Scientist: An exposed phenylalanine sits among charged side chains on one helix of our target, a macrophage migration inhibitory factor family protein from Marinomonas. The binder is an antibody Fv, numbered sequentially along each chain.

The target is: MFRIRVRGLPFEDLEFLSERLIRKLASLTDLPASLFTLEYEKSIYLSVAGASSGFPYFEISWLNSSPQLKPKIATSIEELVRTAVEPQQEIVVVFHDIDEQNYFKNGKHV

The starting design is: VH: QVQLQESGPGLVAPSQSLSITCTVSGFSLRRYYVNWVRQPPGKGLEWLGMIALNDYTAYNSALKSRLSISKDNSKSQVFLKMNSLHTDDTARYYCARMDQHGFDYWGQGTTVTVSS VL: DIVLTQSPASLSASVGETVTITCRASGNIYNELAWYQQKQGKSPQLLVYYANDLADGVPSRFSGSGSGTQYSLKINSLQPDDFGSYYCQHYDKPPYTFGGGTKLEIK

Computed backbone of the complex, before any changes:
């Protein structure tokens, strides 16, 4: 299970990059692409000055993660997404490691 | 229905600038990248640069100081400019659409000859 | 920048033969590799993407393979229409460089 939740990026841009993103990460991790899910989340960013444009924010929930791959995954996401955002735009990637003990599918541990 | 067509000057003198326009139809420049590729007579394909959905550009490292790519989404046009031309810049120039599956549609190309 | 070393530069073969063209990348390109066919006087046409997926309308006698830095295009049972030039290209990240090409000629 490798779940990618994305905020702060327009749907059309994420859709255009979606297959390349999934396939690149699957190749990098040596995992089947079927383990990857990509979710678009619409969000409104607020700051001290009111509404803001926000920034691309990638949350990765990864069952039985390989921590040594995280820097290359984050770099690969940045490189691909950079083609869809302004040159100075911040791109954030966050990892949520999932232990088997915390993951239930159809009411059972995997 | 998807078409790309290059329009360029044909003949250009050395040291001058080249401008080529790629006019697209059947798709939106807001949804696909466009790449520029050239092919000197009898030689292979050389990637020149690209423009992405958000006007992000990237260029061939050896040529980047002479290249500029821009677009007008409302006119469905992509522009290539190359400065300080040499006779070695004589080639057929293509624009190509890029989706998630590579360069899936190409223009027919336009020949540019750099000669005195 | 990723350099693609394509071999052979030229190849002569007869109709019905099987040929293989190779493409070596100077670094991992994560299967972001395409193959193009270019017939004399025509624009290139996409044959293969993601290293081994056939583009629409491409005959099954074409197949791509490889991973990491080593890739190949195989053409089984060559047909007269298969003669022309072949190029590999990566699209991992810009610059999206091409291999040097392979000219496939009828023997």
């Amino acid at each position: 299970m490798f779940r990618i939740r994305v905020r702060g990026l327009p749907f059309e841009d994420l859709e255009f990059l979606s297959e390349r993103l999934i396939r690149k990460l699957a190749s990098l991790t040596d995992l089947p692409a079927s383990l990857f899910t990509l979710e678009y989340e619409k969000s409104i960013y607020l700051s001290v000055a009111g509404a803001s444009s926000g920034f691309p924010y990638f949350e990765i929930s990864w069952l039985n993660s390989s921590p040594q791959l995280k820097p290359k995954i984050a770099t690969s996401i940045e490189e691909l997404v950079r083609t869809a955002v302004e040159p100075q735009q911040e791109i954030v990637v966050v990892f949520h490691d999932i232990d088997e003990q915390n993951y239930f599918k159809n009411g059972k541990h995997v | 229905q998807v078409q790309l067509q290059e329009s360029g000057p044909g003949l250009v003198a050395p040291s001058q600038s080249l401008s080529i326009t790629c006019t697209v139809s059947g798709f939106s420049l807001r949804r696909y990248y466009v790449n520029w590729v050239r092919q000197p007579p009898g030689k292979g394909l050389e990637w020149l640069g690209m423009i992405a959905l958000n006007d992000y550009t990237a260029y061939n490292s050896a040529l980047k100081s002479r290249l500029s790519i821009s677009k007008d989404n409302s006119k469905s046009q992509v522009f290539l400019k190359m400065n300080s031309l040499h006779t070695d810049d004589t080639a057929r120039y293509y624009c190509a659409r890029m989706d998630q599956h590579g360069f899936d549609y190409w223009g027919q190309g336009t020949t540019v000859t750099v000669s005195s | 920048d990723i350099v693609l070393t394509q071999s052979p530069a030229s190849l002569s073969a007869s109709v019905g033969e099987t040929v293989t063209i190779t493409c070596r990348a100077s670094g991992n390109i994560y299967n972001e590799l395409a193959w193009y066919q270019q017939k004399q006087g025509k624009s290139p046409q996409l044959l293969v993407y993601y290293a081994n997926d056939l583009a629409d309308g491409v005959p099954s006698r074409f197949s791509g393979s490889g991973s990491g830095t080593q890739y190949s295009l195989k053409i089984n049972s060559l047909q007269p229409d298969d003669f022309g030039s072949y190029y590999c290209q990566h699209y991992d990240k810009p610059p999206y460089t091409f291999g040097g090409g392979t000219k496939l000629e009828i023997k």

How does it engage that ring?

Colleague: That is target Phe16, covered by heavy-chain Tyr33, Leu53 and Gln100. The heavy chain also meets target Thr83 to Val85, while the light chain faces target Arg20, Arg23, Lys24 and Glu79. All structures and binding effects here come from computation, not experiment. Each candidate is compared with the reference, the best design so far.

Scientist: What does heavy-chain p.Tyr33Arg do?

Colleague: It is predicted to be strongly deleterious. This CDR-H1 tyrosine packs against target Phe16 and Thr83 and hydrogen-bonds to the threonine. The candidate has no reliable pose, but a charge probably suits that largely nonpolar patch poorly.

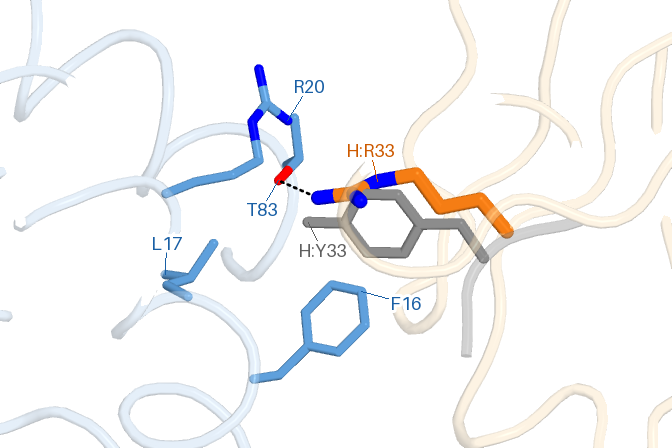
Heavy-chain p.Tyr33Arg near target Phe16 and Thr83, with the old side chain gray, the new one orange and target residues blue. Throughout, dashed lines are the polar contacts of just the one model drawn; only those that persist from model to model count as bonds in the text.

Scientist: And heavy-chain p.Leu53Tyr, in CDR-H2?

Colleague: The prediction is again strongly deleterious. Leucine lies against target Asp13 and Phe16. Tyrosine cannot be placed with confidence, so I can only infer that its rigid ring fits badly there.

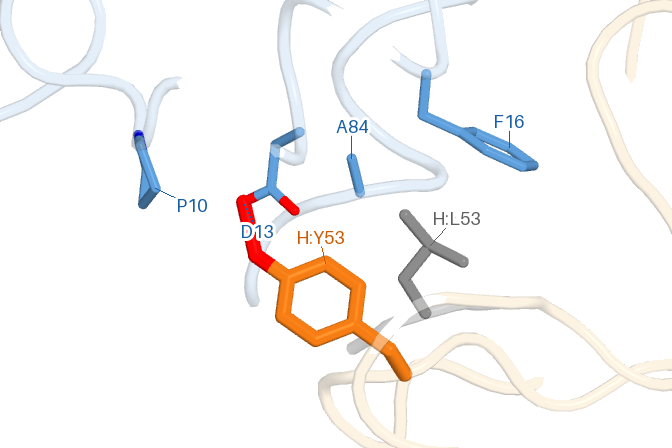
Heavy-chain p.Leu53Tyr near target Asp13, Phe16 and Ala84.

Scientist: How about light-chain p.Tyr50Ile with p.Tyr91Ser?

Colleague: Together they are predicted to be deleterious. Tyr50 in CDR-L2 rests on target Glu19, Arg20 and Arg23, and Tyr91 in CDR-L3 hydrogen-bonds through its backbone to target Arg20. Losing the rings may leave those long side chains unsupported, though the new pose is uncertain.

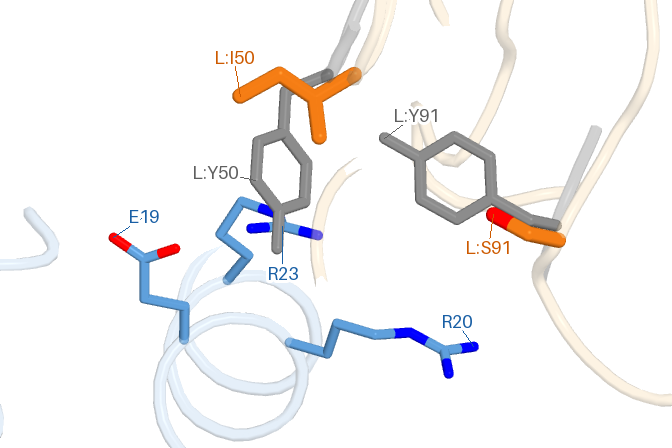
Light-chain p.Tyr50Ile and p.Tyr91Ser near target Glu19, Arg20 and Arg23.

Scientist: What comes of heavy-chain p.Arg31Tyr plus p.Tyr56Leu?

Colleague: A strongly deleterious effect is predicted. Arg31 in CDR-H1 packs on target Glu12, and Tyr56 in CDR-H2 on target Thr83. The pair removes a positive charge beside an acid and shrinks a packing surface. Without a dependable pose, neither can be singled out.

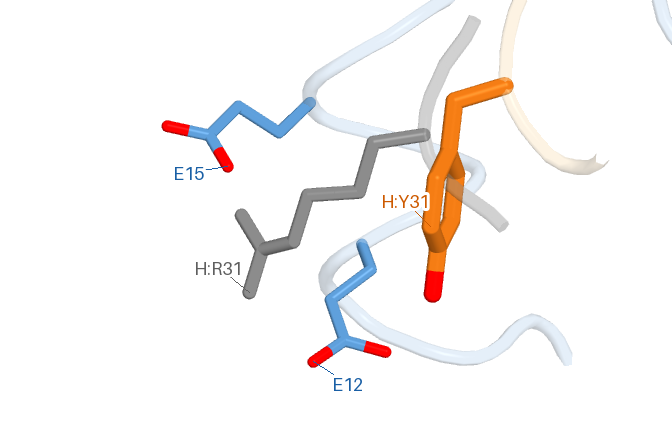
Heavy-chain p.Arg31Tyr near target Glu12 and Glu15.

Scientist: Suppose heavy-chain p.Tyr33Leu accompanies light-chain p.Lys93Thr.

Colleague: That is predicted to be beneficial, and it becomes the reference. Leu33 gives up the hydrogen bond but still packs on target Phe16 and Thr83, suggesting that nonpolar contact is enough. In CDR-L3, Thr93 replaces a salt bridge to target Glu79 with a hydrogen bond. Heavy-chain Leu53 also gains a backbone-to-backbone hydrogen bond with target Thr83. Either mutation could be responsible.

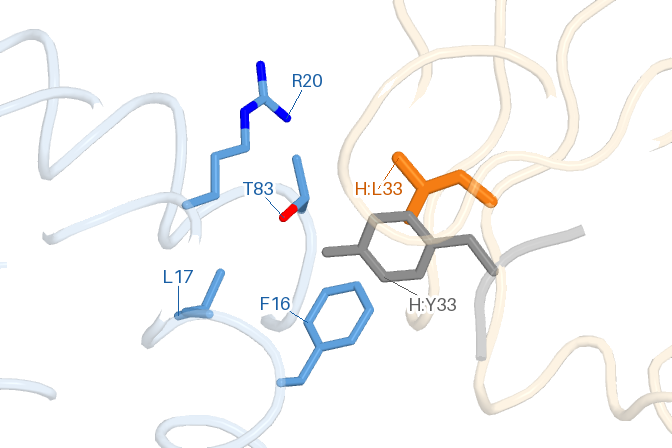
Heavy-chain p.Tyr33Leu near target Phe16 and Thr83.

Scientist: What about heavy-chain p.Asp99Phe with light-chain p.Asp92Gly?

Colleague: This candidate is predicted to be strongly deleterious. Asp99 in CDR-H3 only grazes target Phe16, whereas Asp92 holds target Lys24 by a salt bridge and a backbone hydrogen bond. No convincing pose emerges. Losing that charge pair is a plausible cause, but the added ring could also disturb CDR-H3.

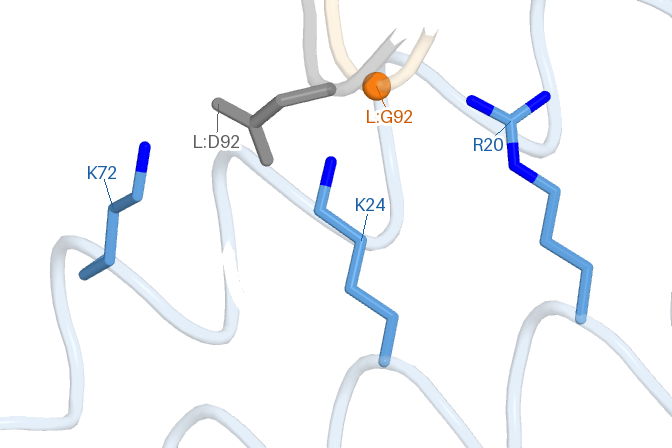
Light-chain p.Asp92Gly, laid onto the earlier design's pose, near target Arg20, Lys24 and Lys72.

Scientist: And heavy-chain p.Ala52Gly?

Colleague: It is predicted to be beneficial and is carried forward. The CDR-H2 alanine packs on target Thr83, which glycine hardly reaches, while heavy-chain Gln100 gains contact with target Glu19. Removing the methyl may let the loop settle more comfortably, although the local contacts alone don't explain the gain.

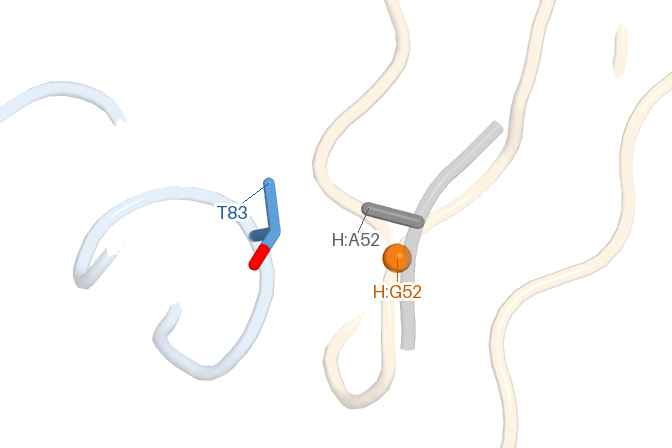
Heavy-chain p.Ala52Gly near target Thr83.

Scientist: Does light-chain p.Asn31Lys matter?

Colleague: It is predicted to be neutral, so the reference stands. Both side chains merely brush target Ser27 from the edge of CDR-L1, and the added charge finds no partner.

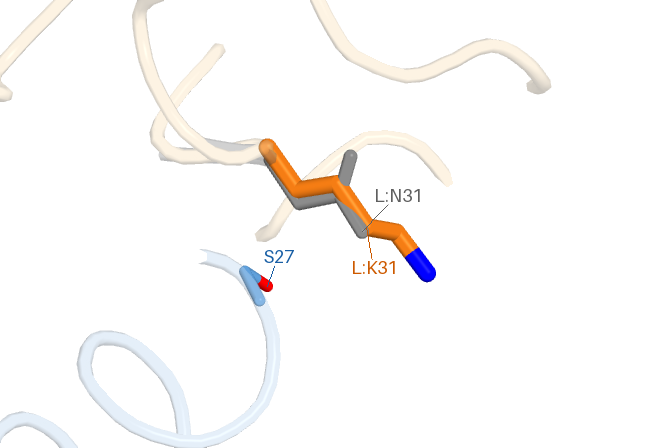
Light-chain p.Asn31Lys near target Ser27.

Scientist: And light-chain p.Tyr96Leu?

Colleague: Neutral is the prediction here too, and Tyr96 stays. This CDR-L3 ring only skims target Arg20, and leucine makes no lasting contact, so there is apparently little to lose.

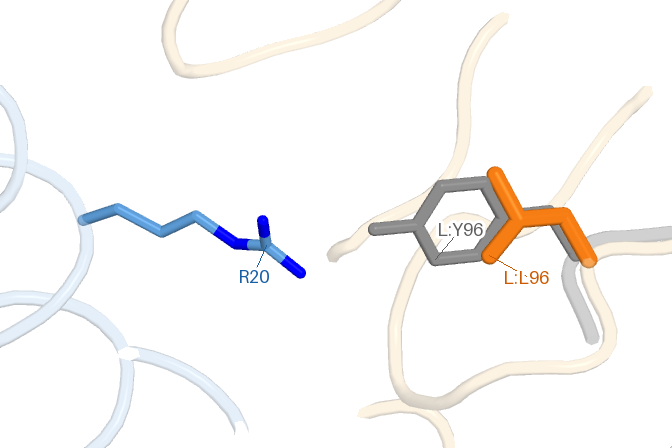
Light-chain p.Tyr96Leu near target Arg20.

Scientist: What happens with heavy-chain p.Leu53Arg and p.Asn54Arg?

Colleague: The pair is predicted to be neutral and is not kept. Both arginines form salt bridges with target Asp13 while preserving the contacts along target Thr83 to Glu86. Exposed salt bridges may barely repay the cost of shedding water, and heavy-chain Gln100 loses its hold on target Glu19. Position 53 can evidently take a long, flexible side chain in this setting.

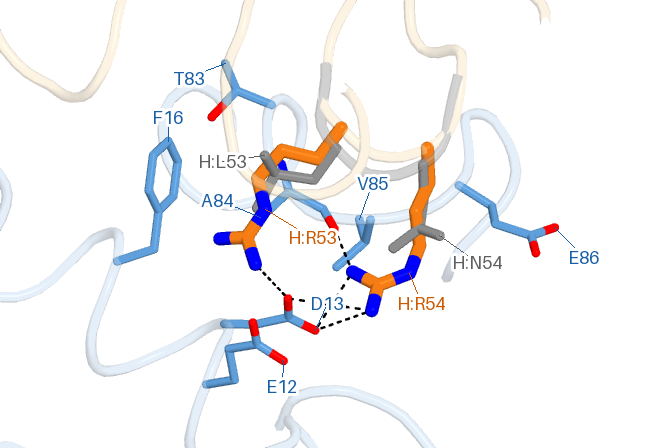
Heavy-chain p.Leu53Arg and p.Asn54Arg near target Asp13, Phe16 and Thr83 to Glu86.

Scientist: How does heavy-chain p.Arg30Lys with p.Gly52Asn fare?

Colleague: It is predicted to be strongly deleterious. Lys30 in CDR-H1 loses the arginine's salt bridge to target Asp13. Asn52 hydrogen-bonds to the backbone of target Thr83, but heavy-chain Leu33 and Leu53 lose their packing and backbone bond, respectively, with that threonine. The asparagine may displace its neighbors, though either mutation could contribute.

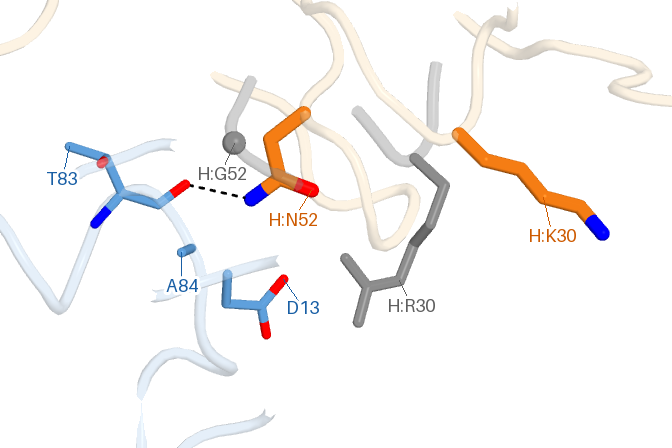
Heavy-chain p.Arg30Lys and p.Gly52Asn near target Asp13, Thr83 and Ala84.

Scientist: What of heavy-chain p.His101Asp?

Colleague: The predicted effect is deleterious. The CDR-H3 histidine lightly touches target Glu19, and aspartate puts a negative charge beside that acid. Repulsion is the likely reason.

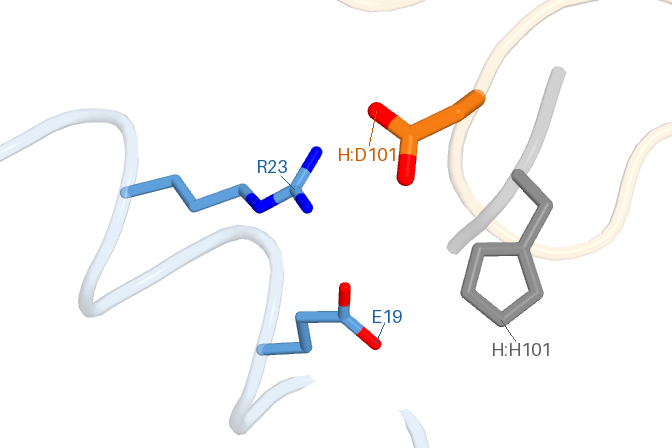
Heavy-chain p.His101Asp near target Glu19 and Arg23.

Scientist: And heavy-chain p.Tyr56Thr with light-chain p.Asp92Arg?

Colleague: That combination is predicted to be strongly deleterious, with no trustworthy pose. Tyr56 packs on target Arg82 in the reference, which threonine may be too short to reach. Arg92 would put a like charge where aspartate pairs with target Lys24. Both could hurt.

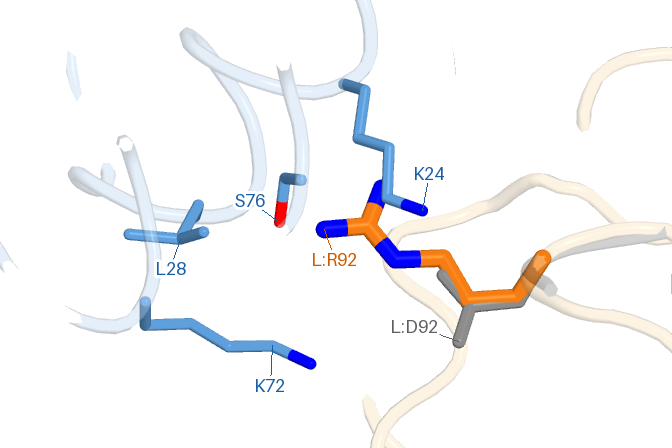
Light-chain p.Asp92Arg, laid onto the earlier design's pose, near target Lys24 and Lys72.

Scientist: What about heavy-chain p.Gly52Asp alone?

Colleague: It too is predicted to be strongly deleterious. Glycine sits just off target Thr83, and the aspartate candidate has no credible pose. With the alanine and asparagine results, this suggests little room for a side chain, especially a polar one.

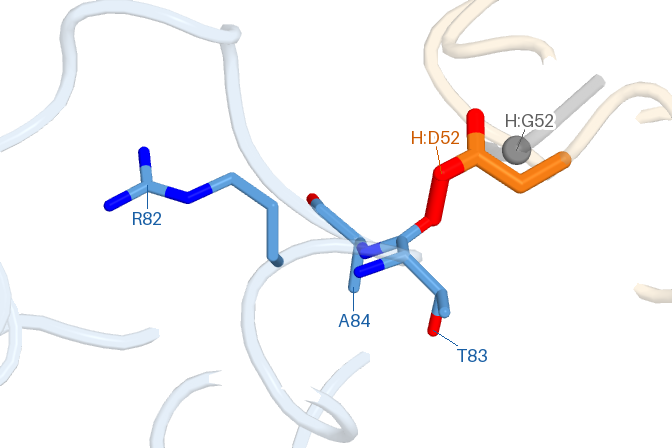
Heavy-chain p.Gly52Asp near target Arg82, Thr83 and Ala84.

Scientist: How do heavy-chain p.Asn54Tyr and p.Asp55Gly do?

Colleague: They are predicted to be beneficial, and both join the reference. Asn54 hydrogen-bonds to the backbone of target Ala84 and packs on Val85 and Glu86. Tyr54 gives up that bond but spreads across all three residues and reaches target Asp13 with a hydrogen bond. Position 55 only grazes target Pro87, before and after. The broader ring is a plausible explanation, but glycine may also ease the turn.

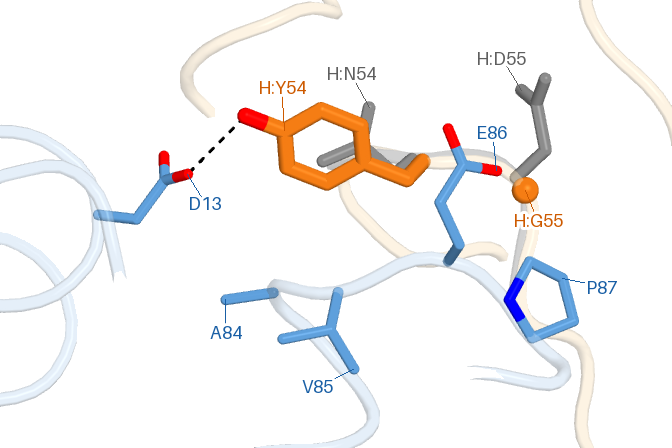
Heavy-chain p.Asn54Tyr and p.Asp55Gly near target Asp13 and Ala84 to Pro87.

Scientist: And heavy-chain p.Tyr56Ile with light-chain p.Tyr91His?

Colleague: This pair is predicted to be deleterious. Ile56 keeps the packing on target Arg82 and adds Thr83 and Pro87. His91, however, loses the tyrosine's packing and backbone hydrogen bond with target Arg20, and light-chain Glu32 and Asp92 each lose an interaction with target Lys24. The light-chain losses may outweigh the extra packing, though neither mutation is isolated.

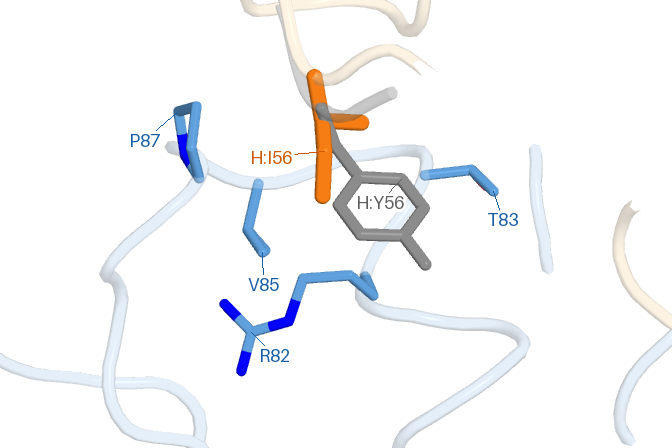
Heavy-chain p.Tyr56Ile near target Arg82, Thr83 and Pro87.

Scientist: What does light-chain p.Pro94Phe do?

Colleague: It is predicted to be beneficial and is kept. The CDR-L3 proline has no persistent target contact. Phenylalanine packs on target Glu79 and Thr83, and its backbone hydrogen-bonds to Glu79. Proline lacks an amide hydrogen, so the swap plausibly supplies both a donor and a ring to fill unused space.

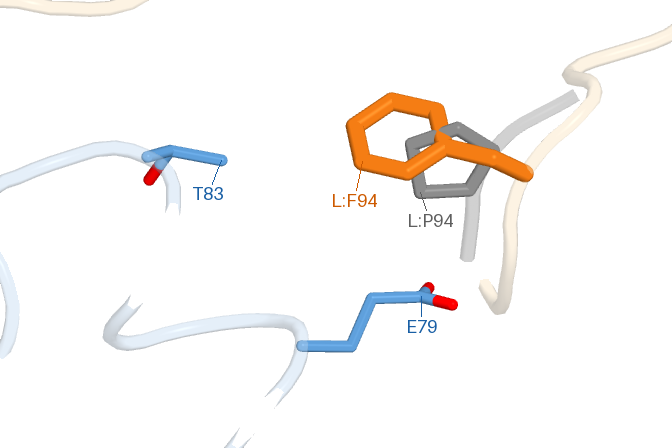
Light-chain p.Pro94Phe near target Glu79 and Thr83.

Scientist: Which design is best overall?

Colleague: That last candidate, whose interface is confidently modelled and whose predicted binding is far better than the start's. It carries heavy-chain p.Tyr33Leu, p.Ala52Gly, p.Asn54Tyr and p.Asp55Gly, with light-chain p.Lys93Thr and p.Pro94Phe.

Its sequence is: VH: QVQLQESGPGLVAPSQSLSITCTVSGFSLRRYLVNWVRQPPGKGLEWLGMIGLYGYTAYNSALKSRLSISKDNSKSQVFLKMNSLHTDDTARYYCARMDQHGFDYWGQGTTVTVSS VL: DIVLTQSPASLSASVGETVTITCRASGNIYNELAWYQQKQGKSPQLLVYYANDLADGVPSRFSGSGSGTQYSLKINSLQPDDFGSYYCQHYDTFPYTFGGGTKLEIK

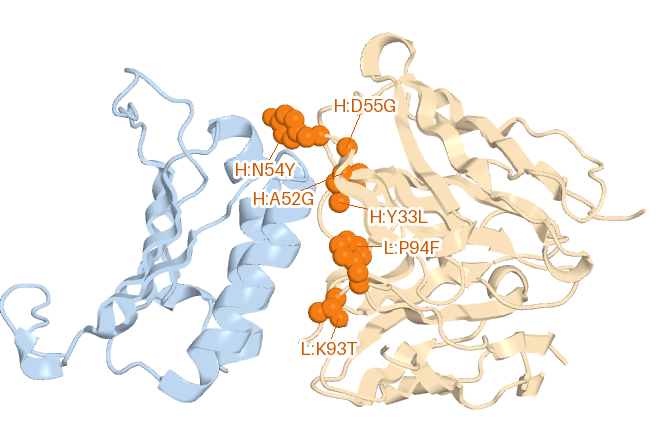
The whole final complex, with the target pale blue, the binder pale orange and side chains that differ from the start as orange spheres.

Scientist: So what does this target want from a binder?

Colleague: The predictions favor nonpolar cover over target Phe16 and Thr83, supplied by heavy-chain Leu33 and Leu53 and light-chain Phe94, with glycine at heavy-chain 52 leaving room. Heavy-chain Gln100 bonds to the helix backbone, Arg30 pairs with target Asp13, and Tyr54 and Tyr56 cover target Arg82 to Pro87.

Target Arg20, Arg23 and Lys24 are best met by acids and rings: light-chain Glu32, Asp53, Asp92, Tyr50 and Tyr91, although the support comes from modelled contacts and paired mutations.

The predictions argue against arginine at heavy-chain 33, tyrosine at 53, polar side chains at 52 and an acid beside target Glu19. They also discourage giving up the acid facing target Lys24, while extra charges at the rim bring no predicted gain.